# Reading a minibinder's interface with FliS

We begin with a 63-residue, three-helix minibinder set against FliS, a flagellar secretion chaperone from Bacillota. Its first helix lies along a largely hydrophobic face, its second covers the edge of that face, and its third reaches across to neighbouring helices and a loop.

The target: MDARGYQQYKQQSINSMTPGELLMLLYDELVKRSTLASIALEKQDWTTFEGALDRCIDIVNYLDETLDHKYPISHDLSRMYDYFTYELGRIKVGRNKKELERVRPMLADMRDAFRAAEKGGDASQEKQA

The starting binder: MSEFQKKLEKLYKRISDEIGDPEAFEQFKKDLAEFEKQVKKIAKDKGGSLEEAFYQLAFKVQR

Predicted complex (target, then binder):
Amino acid sequence: MDARGYQQYKQQSINSMTPGELLMLLYDELVKRSTLASIALEKQDWTTFEGALDRCIDIVNYLDETLDHKYPISHDLSRMYDYFTYELGRIKVGRNKKELERVRPMLADMRDAFRAAEKGGDASQEKQA
Amino acid sequence: MSEFQKKLEKLYKRISDEIGDPEAFEQFKKDLAEFEKQVKKIAKDKGGSLEEAFYQLAFKVQR
Repeated sequence: MDARGYQQYKQQSINSMTPGELLMLLYDELVKRSTLASIALEKQDWTTFEGALDRCIDIVNYLDETLDHKYPISHDLSRMYDYFTYELGRIKVGRNKKELERVRPMLADMRDAFRAAEKGGDASQEKQA
Repeated sequence: MSEFQKKLEKLYKRISDEIGDPEAFEQFKKDLAEFEKQVKKIAKDKGGSLEEAFYQLAFKVQR
């Protein structure tokens, strides 16, 4: 699937989903693609590795583009997104396993934070142990 | 503090430490607290939550 086909598919899905569903879909795909990148790196499949990281960067850039900047917190979120795109870009060029395995859990933590929000803050007694 | 807030603050703290910018984390905390106050003001009778407002802020979809 090329980038154009991916964007058309996502536009269709966005029109039929709640903001929370769309956000979680993107975060889940982000984490899955970072895992694909890890697998591809171990196999030295550089085409798959770079494509997976490019997709991760595209997703994070899209999330950054959708922020409502009339709130100061959006600038802080954008800074967090910039951190990830910078790190993922550096990992792509350097093919650095140690750095990829440092950043992948951070992406998962970000997804987990927003997943907790979707389940409701006042009902969030889910212990992660 | 909600699980969302706990998790997001922990992640942002780690990022701020890694880039060596502790002021970024302090600014994030201030901005999150202010956002929460604004959301609570808006949501008193409408039934909105911080989490719902955060989703609209974090993923403002335009048609």

Every structure and binding outcome here comes from a prediction model, with nothing measured in the lab.

On binder helix 1, Phe4 rests against the target's Ala113, Phe114 and Ala117, while Leu11 and Ile15 share its Met80, Phe84 and Met106. On helix 2, Phe28 covers target Ile73 and Asp76. On helix 3, Phe54 and Tyr55 meet target Phe114. All mutations are in the binder, and we compare each variant with the parent sequence, the best design so far.

## 1. Glu18Arg and Gln27Arg

Glu18Arg with Gln27Arg scores level with the parent sequence, which we keep. On helix 1, position 18 trades a hydrogen bond to target Tyr83 and a salt bridge to Arg102 for a bridge to Glu99. On helix 2, Arg27 gains a bridge to target Asp76. Each arginine also sits near a positive target residue, Arg102 or Arg79, so attraction and repulsion may cancel.

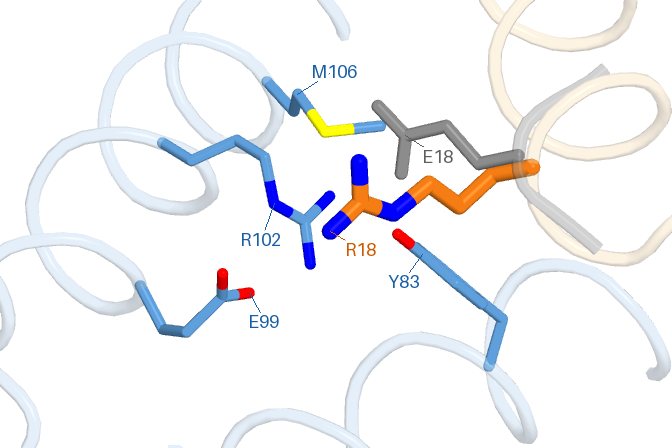
Glu18Arg, with the old side chain gray, the new one orange, and target Tyr83, Glu99 and Arg102 blue. Only one of the repeated predictions is pictured each time, with dashes for its possible hydrogen bonds; the text follows the consensus of the predictions, so the two can differ.

## 2. Leu11Trp and Leu57Gln

Leu11Trp with Leu57Gln is predicted to diminish binding. Tryptophan keeps much of the leucine's hydrophobic patch and reaches target Leu77, but the binder shifts and its Leu8 leaves target Met80, perhaps through crowding. On helix 3, Gln57 loses a backbone hydrogen bond to target Asp68 and only grazes Tyr71.

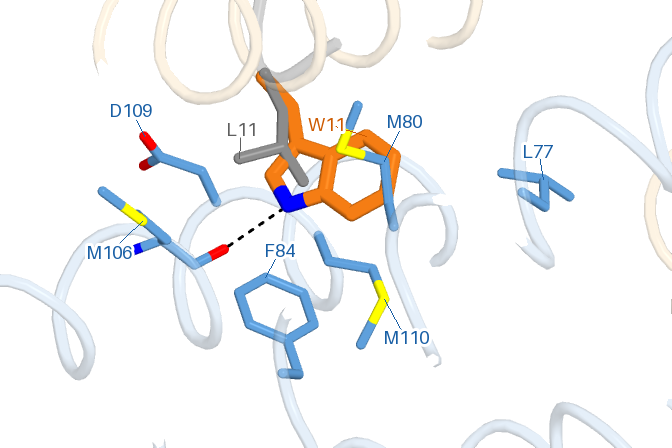
Leu11Trp among target Leu77, Met80, Phe84, Met106 and Met110.

## 3. Asp31Gly and Glu51Met

Asp31Gly plus Glu51Met underperforms in silico. Glycine removes a like charge near target Asp76, but gives up packing against Pro72, Ile73 and Asp76 and may loosen helix 2. On helix 3, Met51 lies against target Ala117 and Glu118 without the glutamate's hydrogen bond to the Gly121 backbone. Either loss could matter.

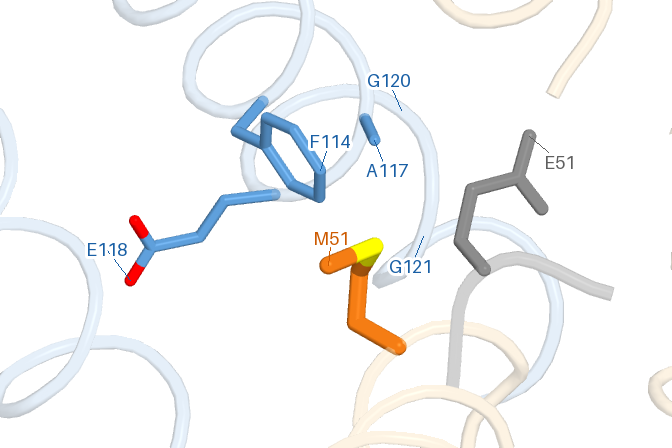
Glu51Met beside target Ala117, Glu118 and Gly121.

## 4. Glu3Asn and Ala24Ser

With Glu3Asn and Ala24Ser, predicted binding is essentially unchanged. Both sit at the rim: Asn3 settles against target Ala116, which the glutamate only brushed, and Ser24 stays as marginal to target Asp76 and Arg79 as the alanine.

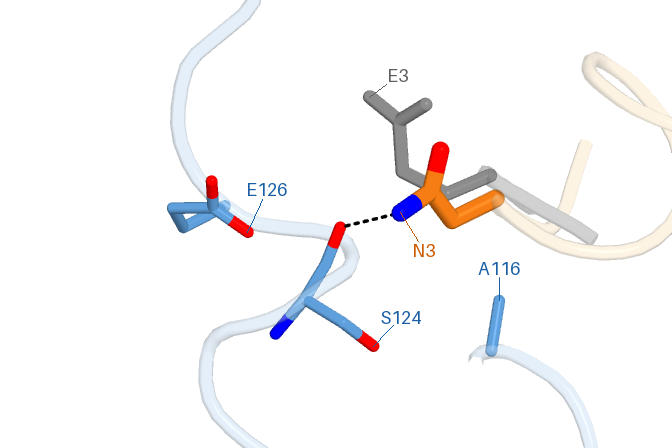
Glu3Asn with target Ala116, Ser124 and Glu126.

## 5. Phe54Trp and Leu57Lys

Phe54Trp and Leu57Lys, both on helix 3, score about the same as the parent sequence. Trp54 holds target Phe114 but leaves Leu77. Lys57 hydrogen-bonds to target Tyr71, and the backbone bond to target Asp68 passes from binder position 57 to 58. These look like even trades.

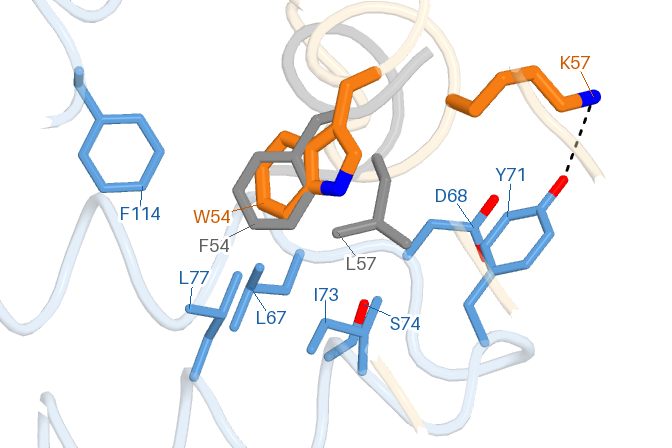
Leu57Lys and Phe54Trp with target Asp68, Tyr71, Leu77 and Phe114.

## 6. Phe28Asp and Lys60Arg

The variant carrying Phe28Asp and Lys60Arg is predicted to bind more weakly. Asp28 forms a salt bridge with target Arg79, but puts a negative charge beside Asp76, where a neutral ring lay. Arg60 moves to target Tyr71 and loses the backbone hydrogen bond to Thr66. The pose shifts too, drawing binder Leu11 and Ile15 off target Phe84.

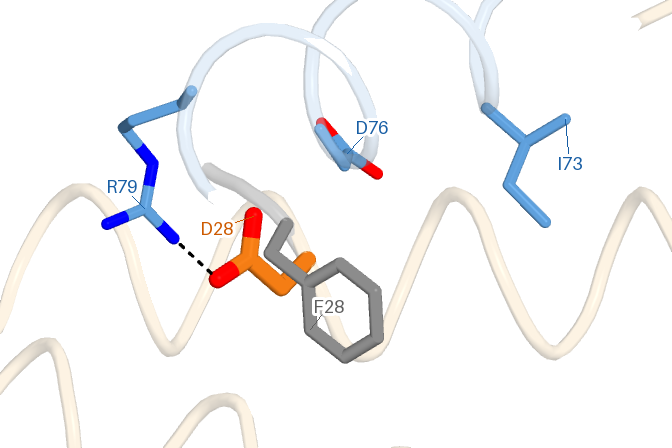
Phe28Asp beside target Ile73, Asp76 and Arg79.

## 7. Ala24Asn and Phe28Asn

Ala24Asn with Phe28Asn scores far below the parent sequence. Both asparagines find hydrogen bonds, to target Arg79 and Asp76 respectively. Yet the binder moves, taking Ile15 off target Phe84 and Tyr55 off target Leu23. Hydrogen bonds that compete with water may be poor compensation for an aromatic ring's packing.

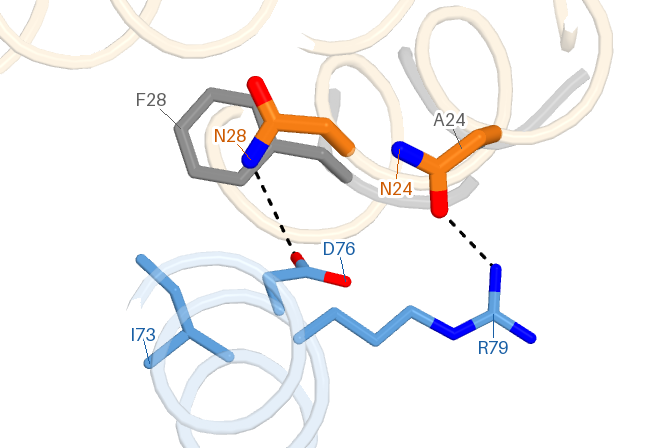
Phe28Asn and Ala24Asn with target Ile73, Asp76 and Arg79.

## 8. Ile15Leu and Gln38Ile

Ile15Leu and Gln38Ile make little difference in silico. Leu15 retains target Met80 and Tyr83 but no longer reaches Phe84 or Met106. On helix 2, Ile38 leans on target Tyr71, which the glutamine scarcely met, possibly offsetting the loss.

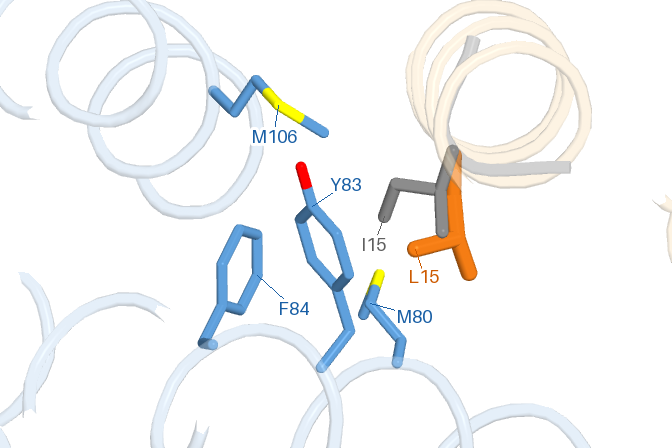
Ile15Leu among target Met80, Tyr83, Phe84 and Met106.

## 9. Phe4Tyr and Phe59Ile

Phe4Tyr with Phe59Ile is predicted to bind about as tightly as the parent sequence. Tyr4 keeps target Ala113 and Ala117 but loses Phe114. In a shifted pose, position 59 leaves a leucine-rich target patch, including Leu23 and Leu63, for Gly20. The contacts don't explain why this costs so little.

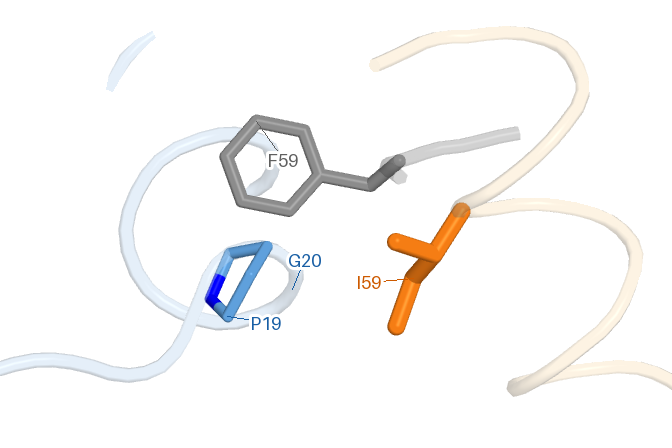
Phe59Ile near target Pro19 and Gly20, with the old binder laid onto the new pose.

## 10. Ile15Met and Phe59Tyr

Ile15Met and Phe59Tyr leave predicted binding roughly where it was. Like leucine, Met15 keeps only target Met80 and Tyr83. The binder shifts, and Tyr59 leaves the leucine-rich patch for target Pro19. Phe59's original seat again appears dispensable.

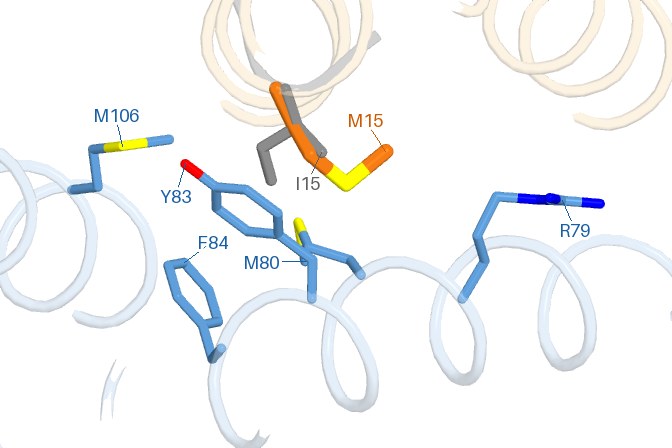
Ile15Met with target Met80, Tyr83, Phe84 and Met106.

## 11. Arg14Val and Phe28Lys

Together, Arg14Val and Phe28Lys are predicted to diminish binding sharply. The binder cannot be placed reliably, so we have only the old contacts: Arg14 against target Met106, and Phe28 against target Ile73 and Asp76. Another setback on replacing Phe28 suggests that its ring matters, though each comes with a second mutation.

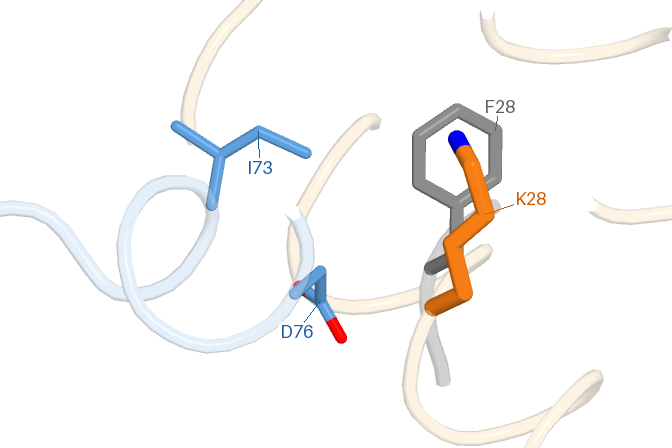
Phe28Lys near target Ile73 and Asp76, with the variant laid onto the earlier design's pose.

## 12. Leu11Arg and Glu18Gln

Leu11Arg with Glu18Gln underperforms badly in silico, and no trustworthy pose emerges. Leu11 normally nestles among the target's methionines and Phe84, where burying a charge would probably be costly. Gln18 also lacks the charge for the salt bridge to target Arg102. Our parent sequence is still the starting design.

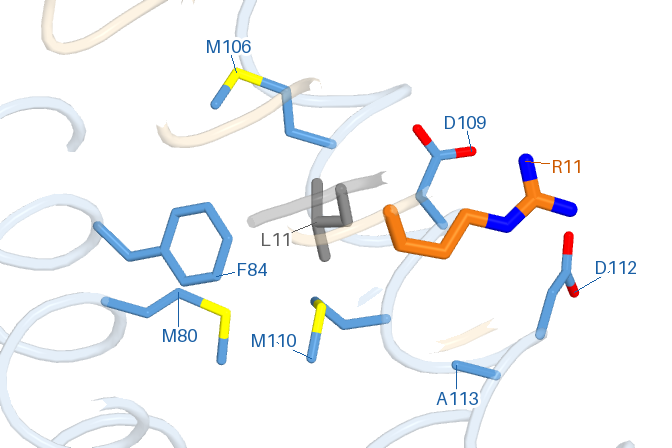
Leu11Arg with target Met80, Phe84, Met106 and Met110.

## 13. Tyr55Thr and Ala58Val

Tyr55Thr with Ala58Val is predicted to boost binding, and becomes the parent sequence. Thr55 gives up the tyrosine's packing against target Gly20, Leu23 and Phe114, and hydrogen-bonds to the Ala117 backbone. Position 58 exchanges a backbone hydrogen bond to target Thr66 for packing against Phe114 and Ala117. The pose shifts, bringing binder Phe59 to target Gly20. Valine's larger nonpolar surface may favor this seating, but we cannot separate the two mutations.

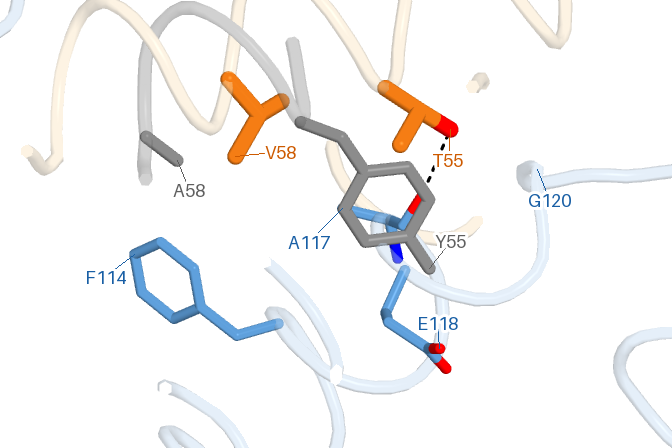
Tyr55Thr and Ala58Val with target Phe114, Ala117 and Glu118, the old binder laid onto the new pose.

## 14. Phe54Asp and Thr55Tyr

Phe54Asp with Thr55Tyr scores above the new parent sequence, and we carry both forward alongside Val58. By now Phe54 contacts only target Ala117, so an aspartate that just skims it probably sacrifices little. The restored Tyr55 takes a different seat from its original one, against target Glu118 and Gly121, and binder Arg63 gains contact with target Asp68. That added packing may account for the gain.

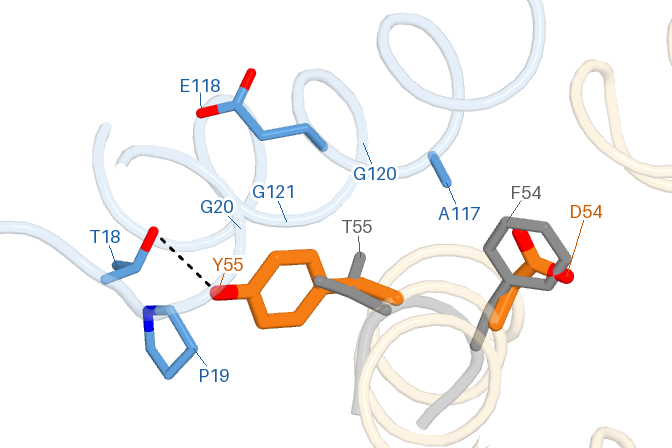
Thr55Tyr and Phe54Asp with target Ala117, Glu118, Gly120 and Gly121.

## 15. Phe4Met and Gln62Tyr

With Phe4Met and Gln62Tyr, the binder is predicted to bind far more weakly. In the parent sequence, Gln62 of the binder's tail hydrogen-bonds to target Thr66, Tyr81 and the Leu63 backbone. Tyrosine goes instead to target Pro19 as the pose shifts, and Met4 loses target Phe114. A bulky ring probably cannot reproduce the network around glutamine's amide.

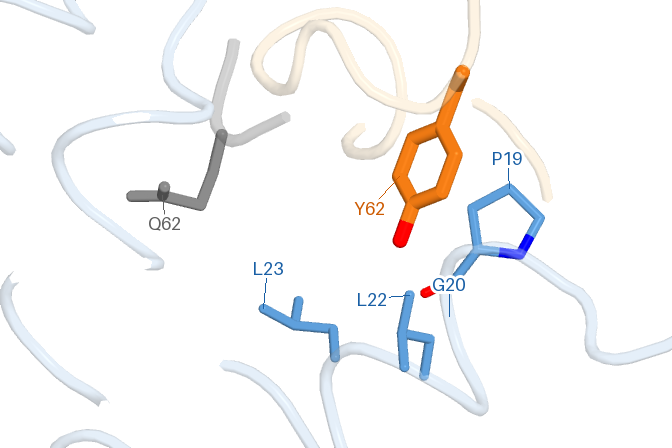
Gln62Tyr near target Pro19, Gly20 and Leu23, with the old binder laid onto the new pose.

## 16. Glu18Tyr and Val61Met

Glu18Tyr plus Val61Met scores far below the parent sequence. Tyr18 loses the bonds to target Tyr83 and Arg102 and finds no lasting partner. As the binder shifts, Met61 reaches target Leu77 but gives up Tyr71, Ser74 and the backbone hydrogen bond to Asp68. Since arginine at position 18 is tolerated earlier, position 61 may contribute substantially.

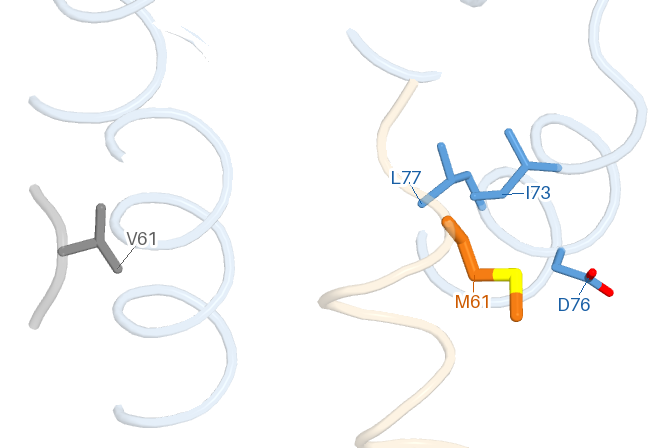
Val61Met near target Ile73, Asp76 and Leu77, with the old binder laid onto the new pose.

## What FliS asks of a binder

The best design overall is variant 14, which scores far above the start and differs from it only by Phe54Asp and Ala58Val.

Its sequence: MSEFQKKLEKLYKRISDEIGDPEAFEQFKKDLAEFEKQVKKIAKDKGGSLEEADYQLVFKVQR

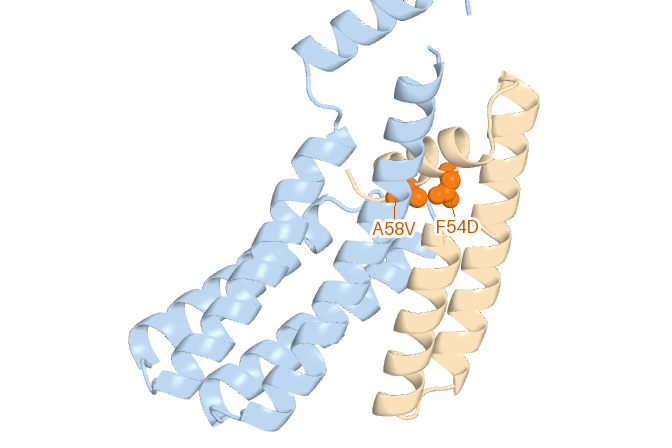
The final complex, with the target pale blue, the binder pale orange, and binder Asp54 and Val58 as orange spheres.

On helix 1, the predictions favor a hydrophobic stripe: an aromatic ring at position 4 against target Ala113 and Ala117, leucines at 8 and 11 over target Met80, and a medium-sized nonpolar side chain at 15. At its end, binder Glu18 pairs with target Tyr83 and Arg102. On helix 2, they favor keeping Phe28 beside target Asp76.

On helix 3, the favored pose sets Val58 and Phe59 against target Phe114 and Ala117, with Tyr55 further along and room for aspartate at 54. Beyond these, compact Val61 makes a backbone hydrogen bond to target Asp68, and Gln62 offers its amide to target Thr66 and Tyr81.

The predictions argue against bulk or charge at binder position 11, polar replacements at 28, and larger side chains at 61 and 62. Each warning is an inference from paired mutations, but together they suggest that a new hydrogen bond or salt bridge is worth little if it unseats the packing around it.